Target, a DUF982 domain-containing protein from an unclassified Mesorhizobium: MTALRRFERPVVVRVGRHSTERIVFDVNEAANILLRDLHRQTERRRVAMDACLQVLRGEAHPPAARRAFVAAALEPKILRSD

Starting antibody Fv: VH: EVQLVESGGGLVQPGKSLKLSCEASGFTTKSDLMHWVRQAPGRGLESVAYIINRGNYKKYADAVKGRFTVSRDNAKNLLFLQMNILKSEDTAMYYCARIDNDPAYWGQGTMVTVSS VL: DIQMTQSPSSLPASLGDRVTINCQASQDIGTRYNWYQQKPGKAPKLLIYYNSNRADGVPSRFSGSGSGRDSSFTISSLESEDIGSYYCQQYFSAPRTFGPGTKLEIK

Structure prediction before any mutation:
């Protein structure tokens, strides 16, 4: 069983062709969205993906990854709540 | 030792209002997504509303939009569902729940019957 | 909203049988499937989360598998205490949606 790397507060984004609202509770979910749903290769996306991977490797803590994910979600205007 | 306890259900006539309460113990709800889920007798489970981020973000099922309001009091670990303009279709067991990931928690439910 | 379907809707089975219940989502949701057991008059109880992980205290005879648009829930050897209804639920998107349920009955 893989331990969840929970955010202290969920992040709400709207992504995909159906404009699906995703409620992001942890670093794993954030990383999946960055990989599968943010298609433009921007600096904010790269920074967010790196931050998430560091947490998944046990090298960092969720708050920094959360902040980077929020910043990446603002860029294509998919952020609904943080 | 987590518990969710719903209250406030009962028998009411169509067009009337009820307010349901849910008290959480054994965890704090202010950082979690909390849901109201209902189940009509002999039917499946249906999401009614959810609330997140200390009450900043709320969503409702189409069937209850404009009639129901979800709210929370994080200091008291309480979740509320204000149900206005009740219809017979709203007859159901109402659960408060945390159902997004492990672990999931459900209350035992409170029954709302809307009948003439 | 993501639509969830389940089959079968009703499942009569004998003690000791291997029982499988299937669930389909209207889009690819990866492994974001929960499975619940509901006894008459009781709240649902989480059995399986993240499609294949057993919740704490859930016997090993319960399992889940699949991904994407399909999830399967299996009881390897049915026991009398397993009577009840079983629901899949997606937690990929909001609102959370449930399958219509499968009523499991012991013959």
């Amino acid at each position: 069983m893989t331990a969840l790397r929970r955010f202290e507060r969920p992040v709400v984004v709207r992504v995909g062709r159906h404009s699906t609202e995703r409620i992001v509770f942890d670093v794993n979910e954030a990383a999946n969205i960055l990989l599968r749903d943010l298609h433009r290769q921007t600096e904010r996306r790269r920074v967010a993906m790196d931050a998430c991977l560091q947490v998944l490797r046990g090298e960092a803590h969720p708050p920094a990854a959360r902040r980077a994910f929020v910043a990446a979600a603002l860029e294509p205007k998919i952020l609904r709540s943080d | 030792e987590v518990q969710l306890v719903e209250s406030g259900g009962g028998l009411v006539q169509p067009g009337k209002s009820l307010k349901l309460s849910c008290e959480a113990s054994g965890f704090t709800t202010k950082s979690d997504l909390m849901h109201w889920v209902r189940q009509a007798p002999g039917r499946g489970l249906e999401s009614v509303a959810y609330i997140i981020n200390r009450g900043n973000y709320k969503k409702y099922a189409d069937a209850v939009k404009g009639r129901f309001t979800v709210s929370r009091d994080n200091a008291k670990n309480l979740l509320f569902l204000q149900m206005n303009i009740l219809k017979s279709e709203d007859t159901a067991m109402y659960y408060c729940a945390r159902i997004d990931n492990d672990p999931a928690y459900w209350g035992q439910g409170t029954m709302v019957t809307v009948s003439s | 909203d993501i639509q969830m379907t389940q089959s079968p809707s009703s499942l009569p089975a004998s003690l000791g049988d291997r029982v499988t219940i299937n669930c389909q989502a209207s889009q690819d949701i990866g492994t974001r499937y929960n499975w619940y057991q509901q006894k008459p008059g009781k709240a649902p109880k989480l059995l399986i989360y993240y499609n294949s992980n057993r919740a704490d205290g859930v016997p090993s005879r319960f399992s889940g598998s699949g991904s994407g648009r399909d999830s399967s829930f299996t009881i390897s050897s049915l026991e009398s205490e397993d009577i009840g209804s079983y629901y899949c639920q997606q937690y990929f998107s909001a609102p959370r949606t449930f399958g219509p349920g499968t009523k499991l009955e012991i013959k």

The site spans the target's N-terminal residues, strand positions V12 and T20 to I23, loop residues F25 and D26, a helical face from N28 to R36, and the tail, R80 to D82. H: and L: mark the antibody's heavy and light chains, each numbered sequentially; unprefixed residues are the target's. All structures and binding effects here are computed, not measured. Each mutant is compared with the reference, the best design so far. Initially that is the starting Fv, which the model cannot place reliably.

With no known contacts to go on, how does H:Y57->F + L:S93->P + L:R96->T fare?

Prediction: It is less likely to bind, by the model. Its position stays uncertain, so contacts offer no explanation.

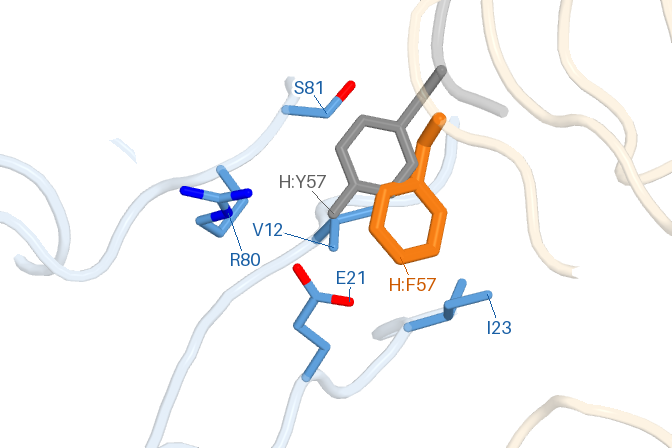
H:Y57->F near V12, E21 and R80, with the old side chain gray, the new orange and target residues blue. The close-ups each come from a single predicted structure, whose polar contacts are dashed; the text goes by what most predictions agree on, which may be fewer bonds.

What about L:F92->Y + L:S93->K, neighbors in CDR-L3 whose partners are unknown?

Prediction: The model rates binding less likely. No dependable pose emerges to show why.

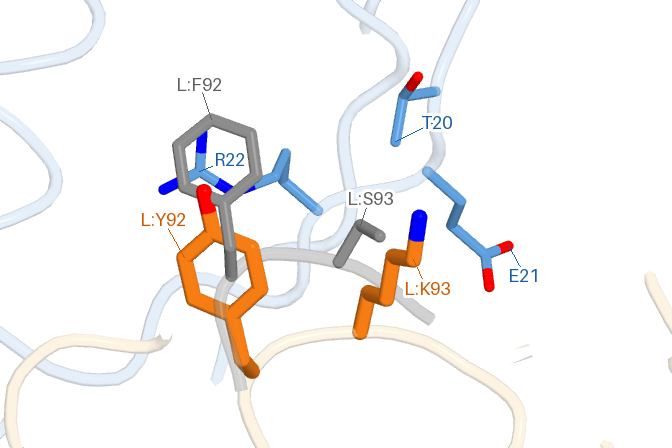
L:F92->Y + L:S93->K beside T20, E21 and R22.

What follows from H:D102->S in CDR-H3 + L:Y49->W in the framework, again without known contacts?

Prediction: The modelled chance of binding is essentially unchanged. The pose remains unresolved, and the reference stays.

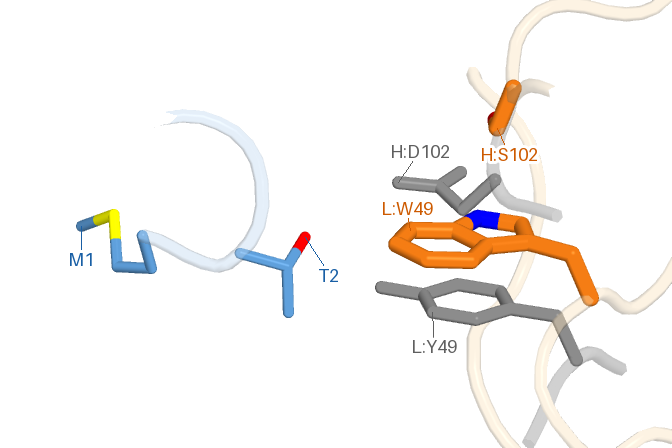
L:Y49->W + H:D102->S near M1 and T2.

How does the still unplaced Fv respond to H:I52->V + L:R54->L + L:F92->Y?

Prediction: Binding is more likely, by the model, and this becomes the reference. A pose appears: H:V52 rests against S81, L:L54 makes no lasting contact, and L:Y92 packs against R22, hydrogen bonding through backbone and side chain. Its hydroxyl plausibly helps, although the same mutation did not suffice alongside L:S93->K.

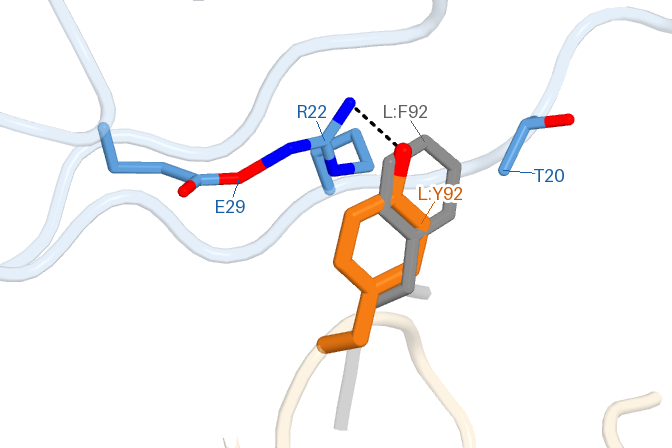
L:F92->Y with T20, R22 and E29.

H:Y57 hydrogen bonds to E21 and lies against R80, H:K59 salt-bridges E21, L:Y50 grazes N28, and L:R96 contacts I23. What does H:Y57->E + H:K59->H + L:Y50->S + L:R96->W do?

Prediction: The model finds it far less likely to bind and cannot place it. Adding an acid and removing a positive charge beside E21 may be responsible.

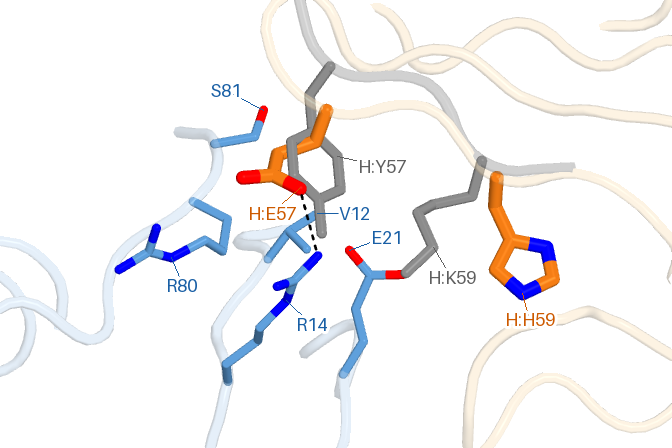
H:Y57->E + H:K59->H around R14, E21 and R80.

Consider H:Y57->V + H:N101->W + L:N53->W + L:Y92->K, where the old residues meet E21 and R80, F25, T2 (faintly), and R22, respectively. What happens?

Prediction: Modelled binding becomes much less likely, with no reliable pose. Losing both tyrosines' hydrogen bonds could explain this, as could crowding by tryptophan.

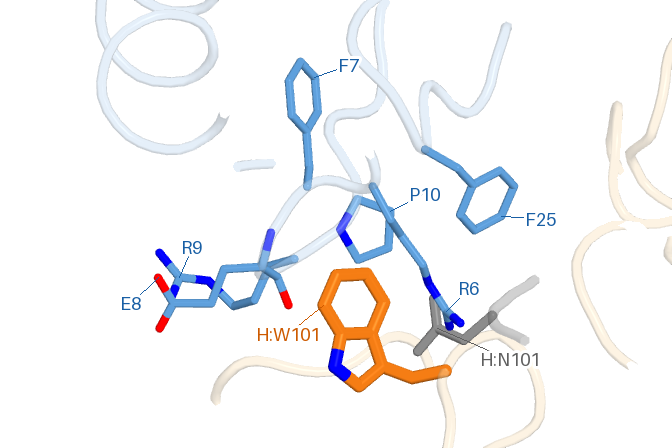
H:N101->W among R6, P10 and F25.

H:K59 pairs with E21 but also sits near the positive R14. What is the effect of H:K59->L alone?

Prediction: This mutant is far less likely to bind, by the model, and the pose dissolves. Leucine cannot form the salt bridge, which apparently outweighs any repulsion from R14.

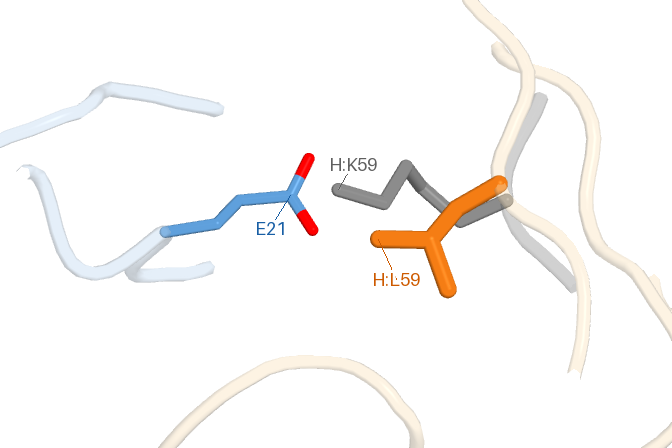
H:K59->L beside E21.

H:S31 touches R9, while H:P103 has no regular partner. How does H:S31->N + H:P103->S compare?

Prediction: The model considers it more likely to bind, so both mutations are kept. Their own contacts are unchanged, but H:D100 gains a salt bridge to R6 and L:Y50 a hydrogen bond to D26, while L:R96 loosens from I23. Removing proline may let CDR-H3 settle differently.

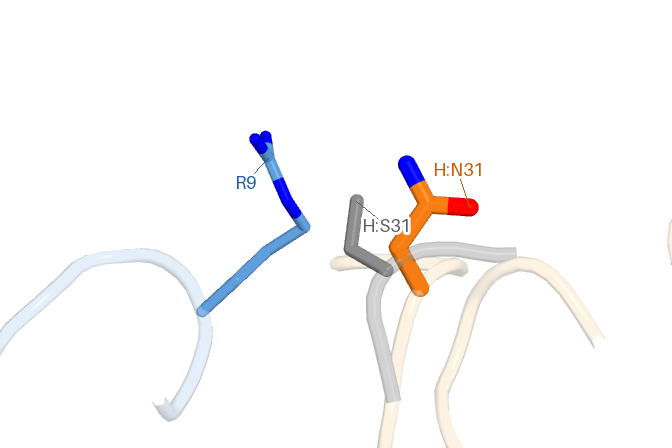
H:S31->N next to R9.

H:N101 in CDR-H3 lies against F25. What comes of H:N101->S?

Prediction: Binding is much less likely in the model, which no longer settles on a pose. In this version of the loop, the shorter serine may give too little support.

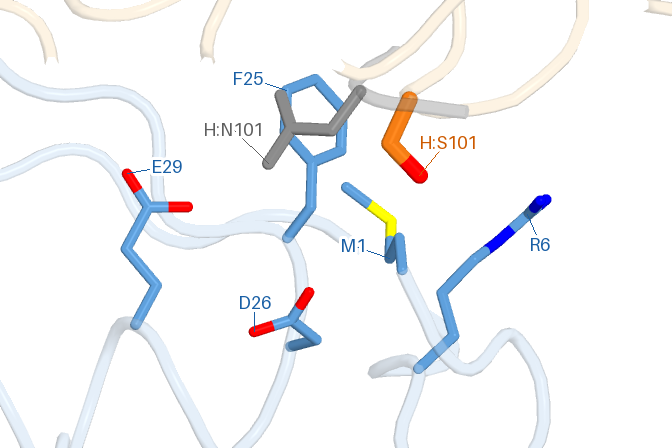
H:N101->S near R6, F25 and D26.

H:L33 covers P10 and I23, and L:Y92 holds R22. What does H:L33->I + L:Y92->H change?

Prediction: By the model, it is less likely to bind. Isoleucine keeps leucine's contacts, whereas histidine keeps the packing and backbone bond to R22 but loses the side-chain hydrogen bond, the likelier cost.

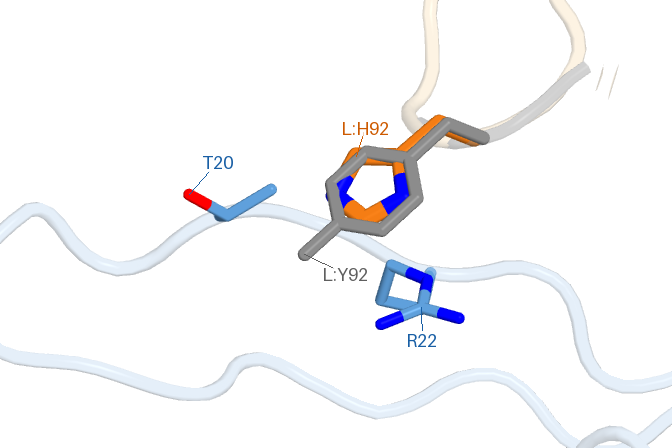
L:Y92->H beside T20 and R22.

H:Y57 now hydrogen bonds to R14 and E21 and packs against V12, R80 and S81. L:Y92 holds R22, and L:S93 brushes T20 to R22. How does H:Y57->F + L:Y92->N + L:S93->G fare?

Prediction: The computed likelihood of binding drops sharply, and placement becomes uncertain. Phenylalanine lacks the hydrogen-bonding hydroxyl and asparagine lacks the ring; either loss could matter.

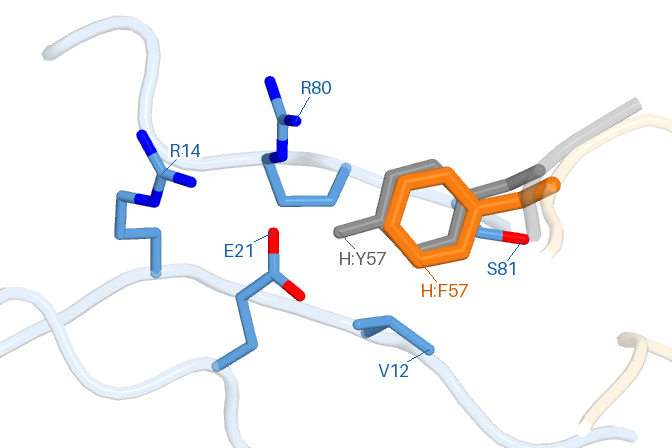
H:Y57->F with V12, R14, E21 and S81.

H:G55 in CDR-H2 makes no persistent contact. What does H:G55->D do?

Prediction: It is more likely to bind, by the model, and is carried forward. Aspartate hydrogen bonds to S81, H:N53 gains bonds to S81 and the P10 backbone, and H:L33 reaches F25. The new side chain probably anchors CDR-H2 to the target's tail.

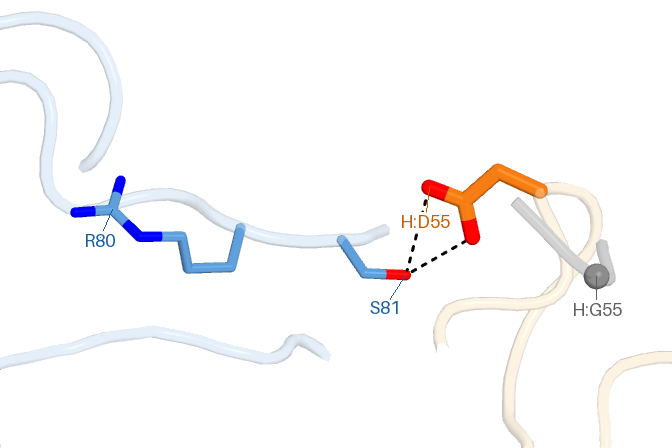
H:G55->D near R80 and S81.

H:N53 bonds to P10 and S81, H:D100 salt-bridges R6 and touches F25, and L:Y92 holds R22. What about H:N53->S + H:D100->T + L:Y92->Q?

Prediction: The model judges binding far less likely. Serine loses steady contact, threonine keeps only F25, and glutamine lacks the side-chain bond to R22. H:D55 also nears the like-charged D82. These changes may add up.

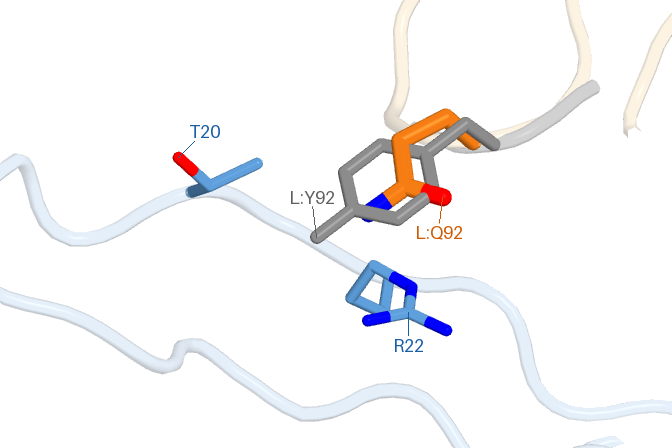
L:Y92->Q with T20 and R22.

H:Y57 bonds to R14 and E21, H:D100 pairs with R6, and L:R96 only skims I23 and F25. Where does H:Y57->H + H:D100->S + L:R96->F lead?

Prediction: To a new reference, more likely to bind by the model. Phenylalanine packs against I23 and F25, plausibly suiting this hydrophobic patch better than arginine. Histidine keeps the E21 bond, though not the R14 one, and H:N101 gains a bond to D26. Serine gives up the R6 salt bridge, which appears dispensable here.

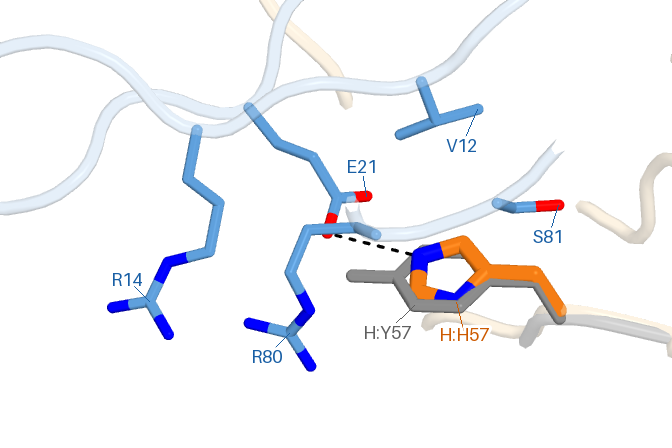
H:Y57->H among V12, R14, E21 and S81.

L:R32 salt-bridges E29 near the positive R22, while H:A104, L:G30 and L:P95 have no steady partners. How does H:A104->G + L:G30->R + L:R32->L + L:P95->L perform?

Prediction: Modelled binding is more likely, and all four mutations stay. L:R30 takes over the E29 salt bridge and packs on N32, despite nearby R22 and R36. L:L32 only grazes R22 and E29, and the other two remain out of contact. Moving the charge may help, but so may CDR-H3, where H:S100 and H:D102 gain contacts with R6.

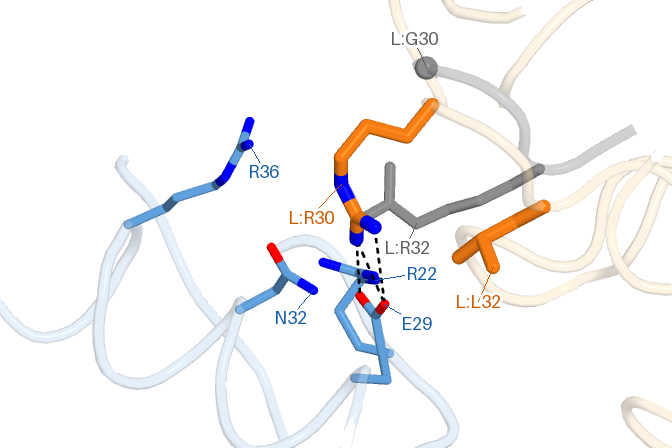
L:G30->R + L:R32->L facing R22, E29, N32 and R36.

H:Y50 bonds to E21 and covers I23, H:N101 bonds to R6 and D26, and both H:N101 and L:Y91 lie against F25. What results from H:Y50->K + H:N101->M + L:Y91->V?

Prediction: It is much less likely to bind, by the model, and cannot be placed with confidence. Losing aromatic packing and polar bonds together probably undermines the center of the interface.

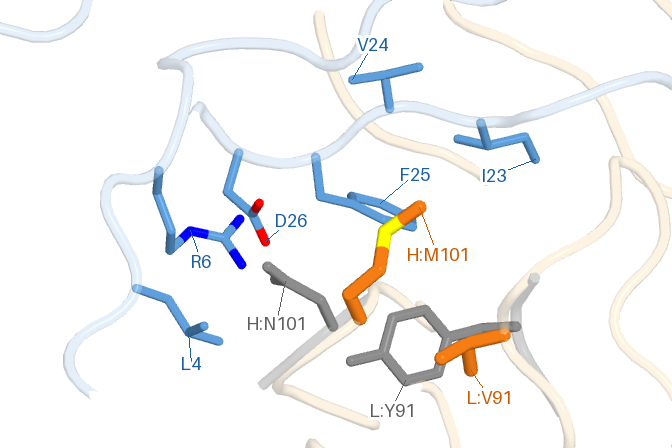
H:N101->M + L:Y91->V overlaid on the reference's pose, near R6, I23, F25 and D26.

H:K59 now only brushes E21, as L:L32 does R22 and E29. What is the effect of H:K59->H + L:L32->H?

Prediction: The model makes binding far less likely. H:H59 still brushes E21 and L:H32 gains a hydrogen bond to R22, but CDR-L2 loses its hold on M1 and T2. Local contacts do not explain so large a drop.

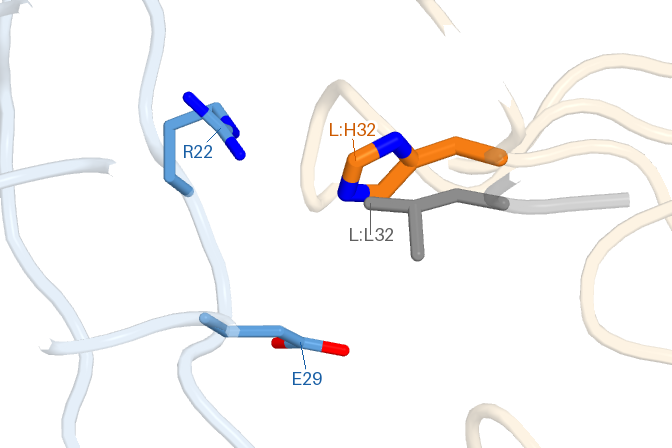
L:L32->H beside R22 and E29.

H:I99 skims F25, H:N101 bonds to R6 and D26, and H:D102 salt-bridges R6. How does H:I99->L + H:N101->S + H:D102->S compare?

Prediction: It is about as likely to bind, by the model, so the reference stands. H:L99 still skims F25, H:S101 keeps only its F25 packing, and H:S102 hydrogen bonds to R6, which H:S100 releases. Serine at H:101 was costly earlier, so its effect seems to depend on the surrounding loop.

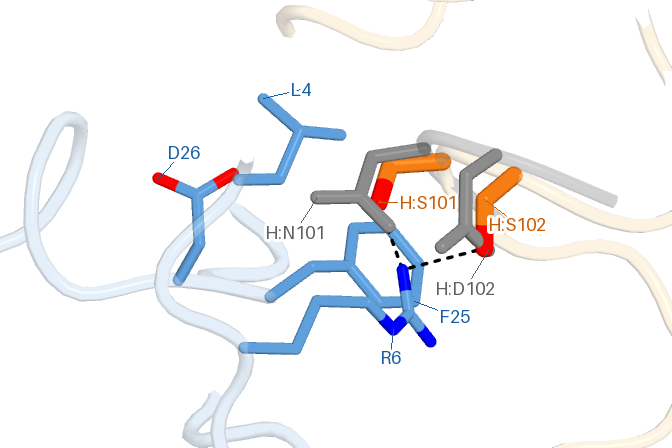
H:N101->S + H:D102->S near R6, F25 and D26.

The best design is therefore the reference established by H:A104->G + L:G30->R + L:R32->L + L:P95->L. The model places it confidently and finds it far more likely to bind than the starting Fv.

Final sequence: VH: EVQLVESGGGLVQPGKSLKLSCEASGFTTKNDLMHWVRQAPGRGLESVAYIVNRDNHKKYADAVKGRFTVSRDNAKNLLFLQMNILKSEDTAMYYCARISNDSGYWGQGTMVTVSS VL: DIQMTQSPSSLPASLGDRVTINCQASQDIRTLYNWYQQKPGKAPKLLIYYNSNLADGVPSRFSGSGSGRDSSFTISSLESEDIGSYYCQQYYSALFTFGPGTKLEIK

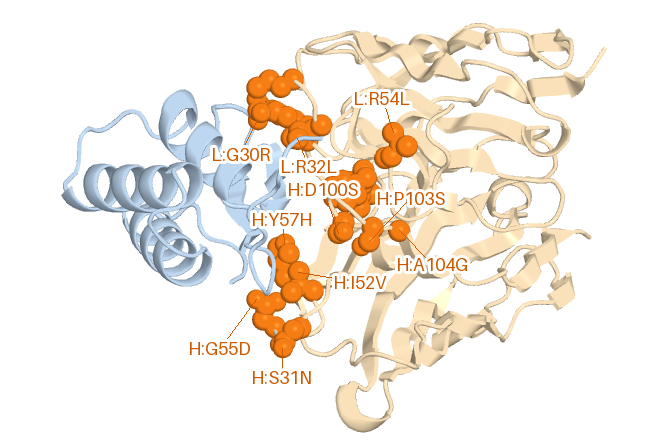
The final complex, with the target pale blue, the binder pale orange and side chains differing from the start as orange spheres.

The predictions favor hydrophobic and aromatic cover for P10, I23 and F25, supplied by H:L33, H:Y50, L:Y91 and L:F96. Around that patch, they favor hydrogen-bonding rings: H:Y50 and tyrosine or histidine at H:57 for E21, and L:Y92 for R22. At the edges, H:D55 bonds to S81, L:R30 pairs with E29, small polar or acidic residues at H:100 to H:102 meet R6 and D26, and L:Y49, L:Y50 and L:N53 hold the N-terminus.

They argue against replacing H:K59 or L:Y92, putting bulky hydrophobic residues at H:101, or stripping the polar ring from H:57. Most of these preferences come from combined mutations; only the benefit of H:G55->D, the cost of H:K59->L and the context-dependent cost of H:N101->S were modelled in isolation.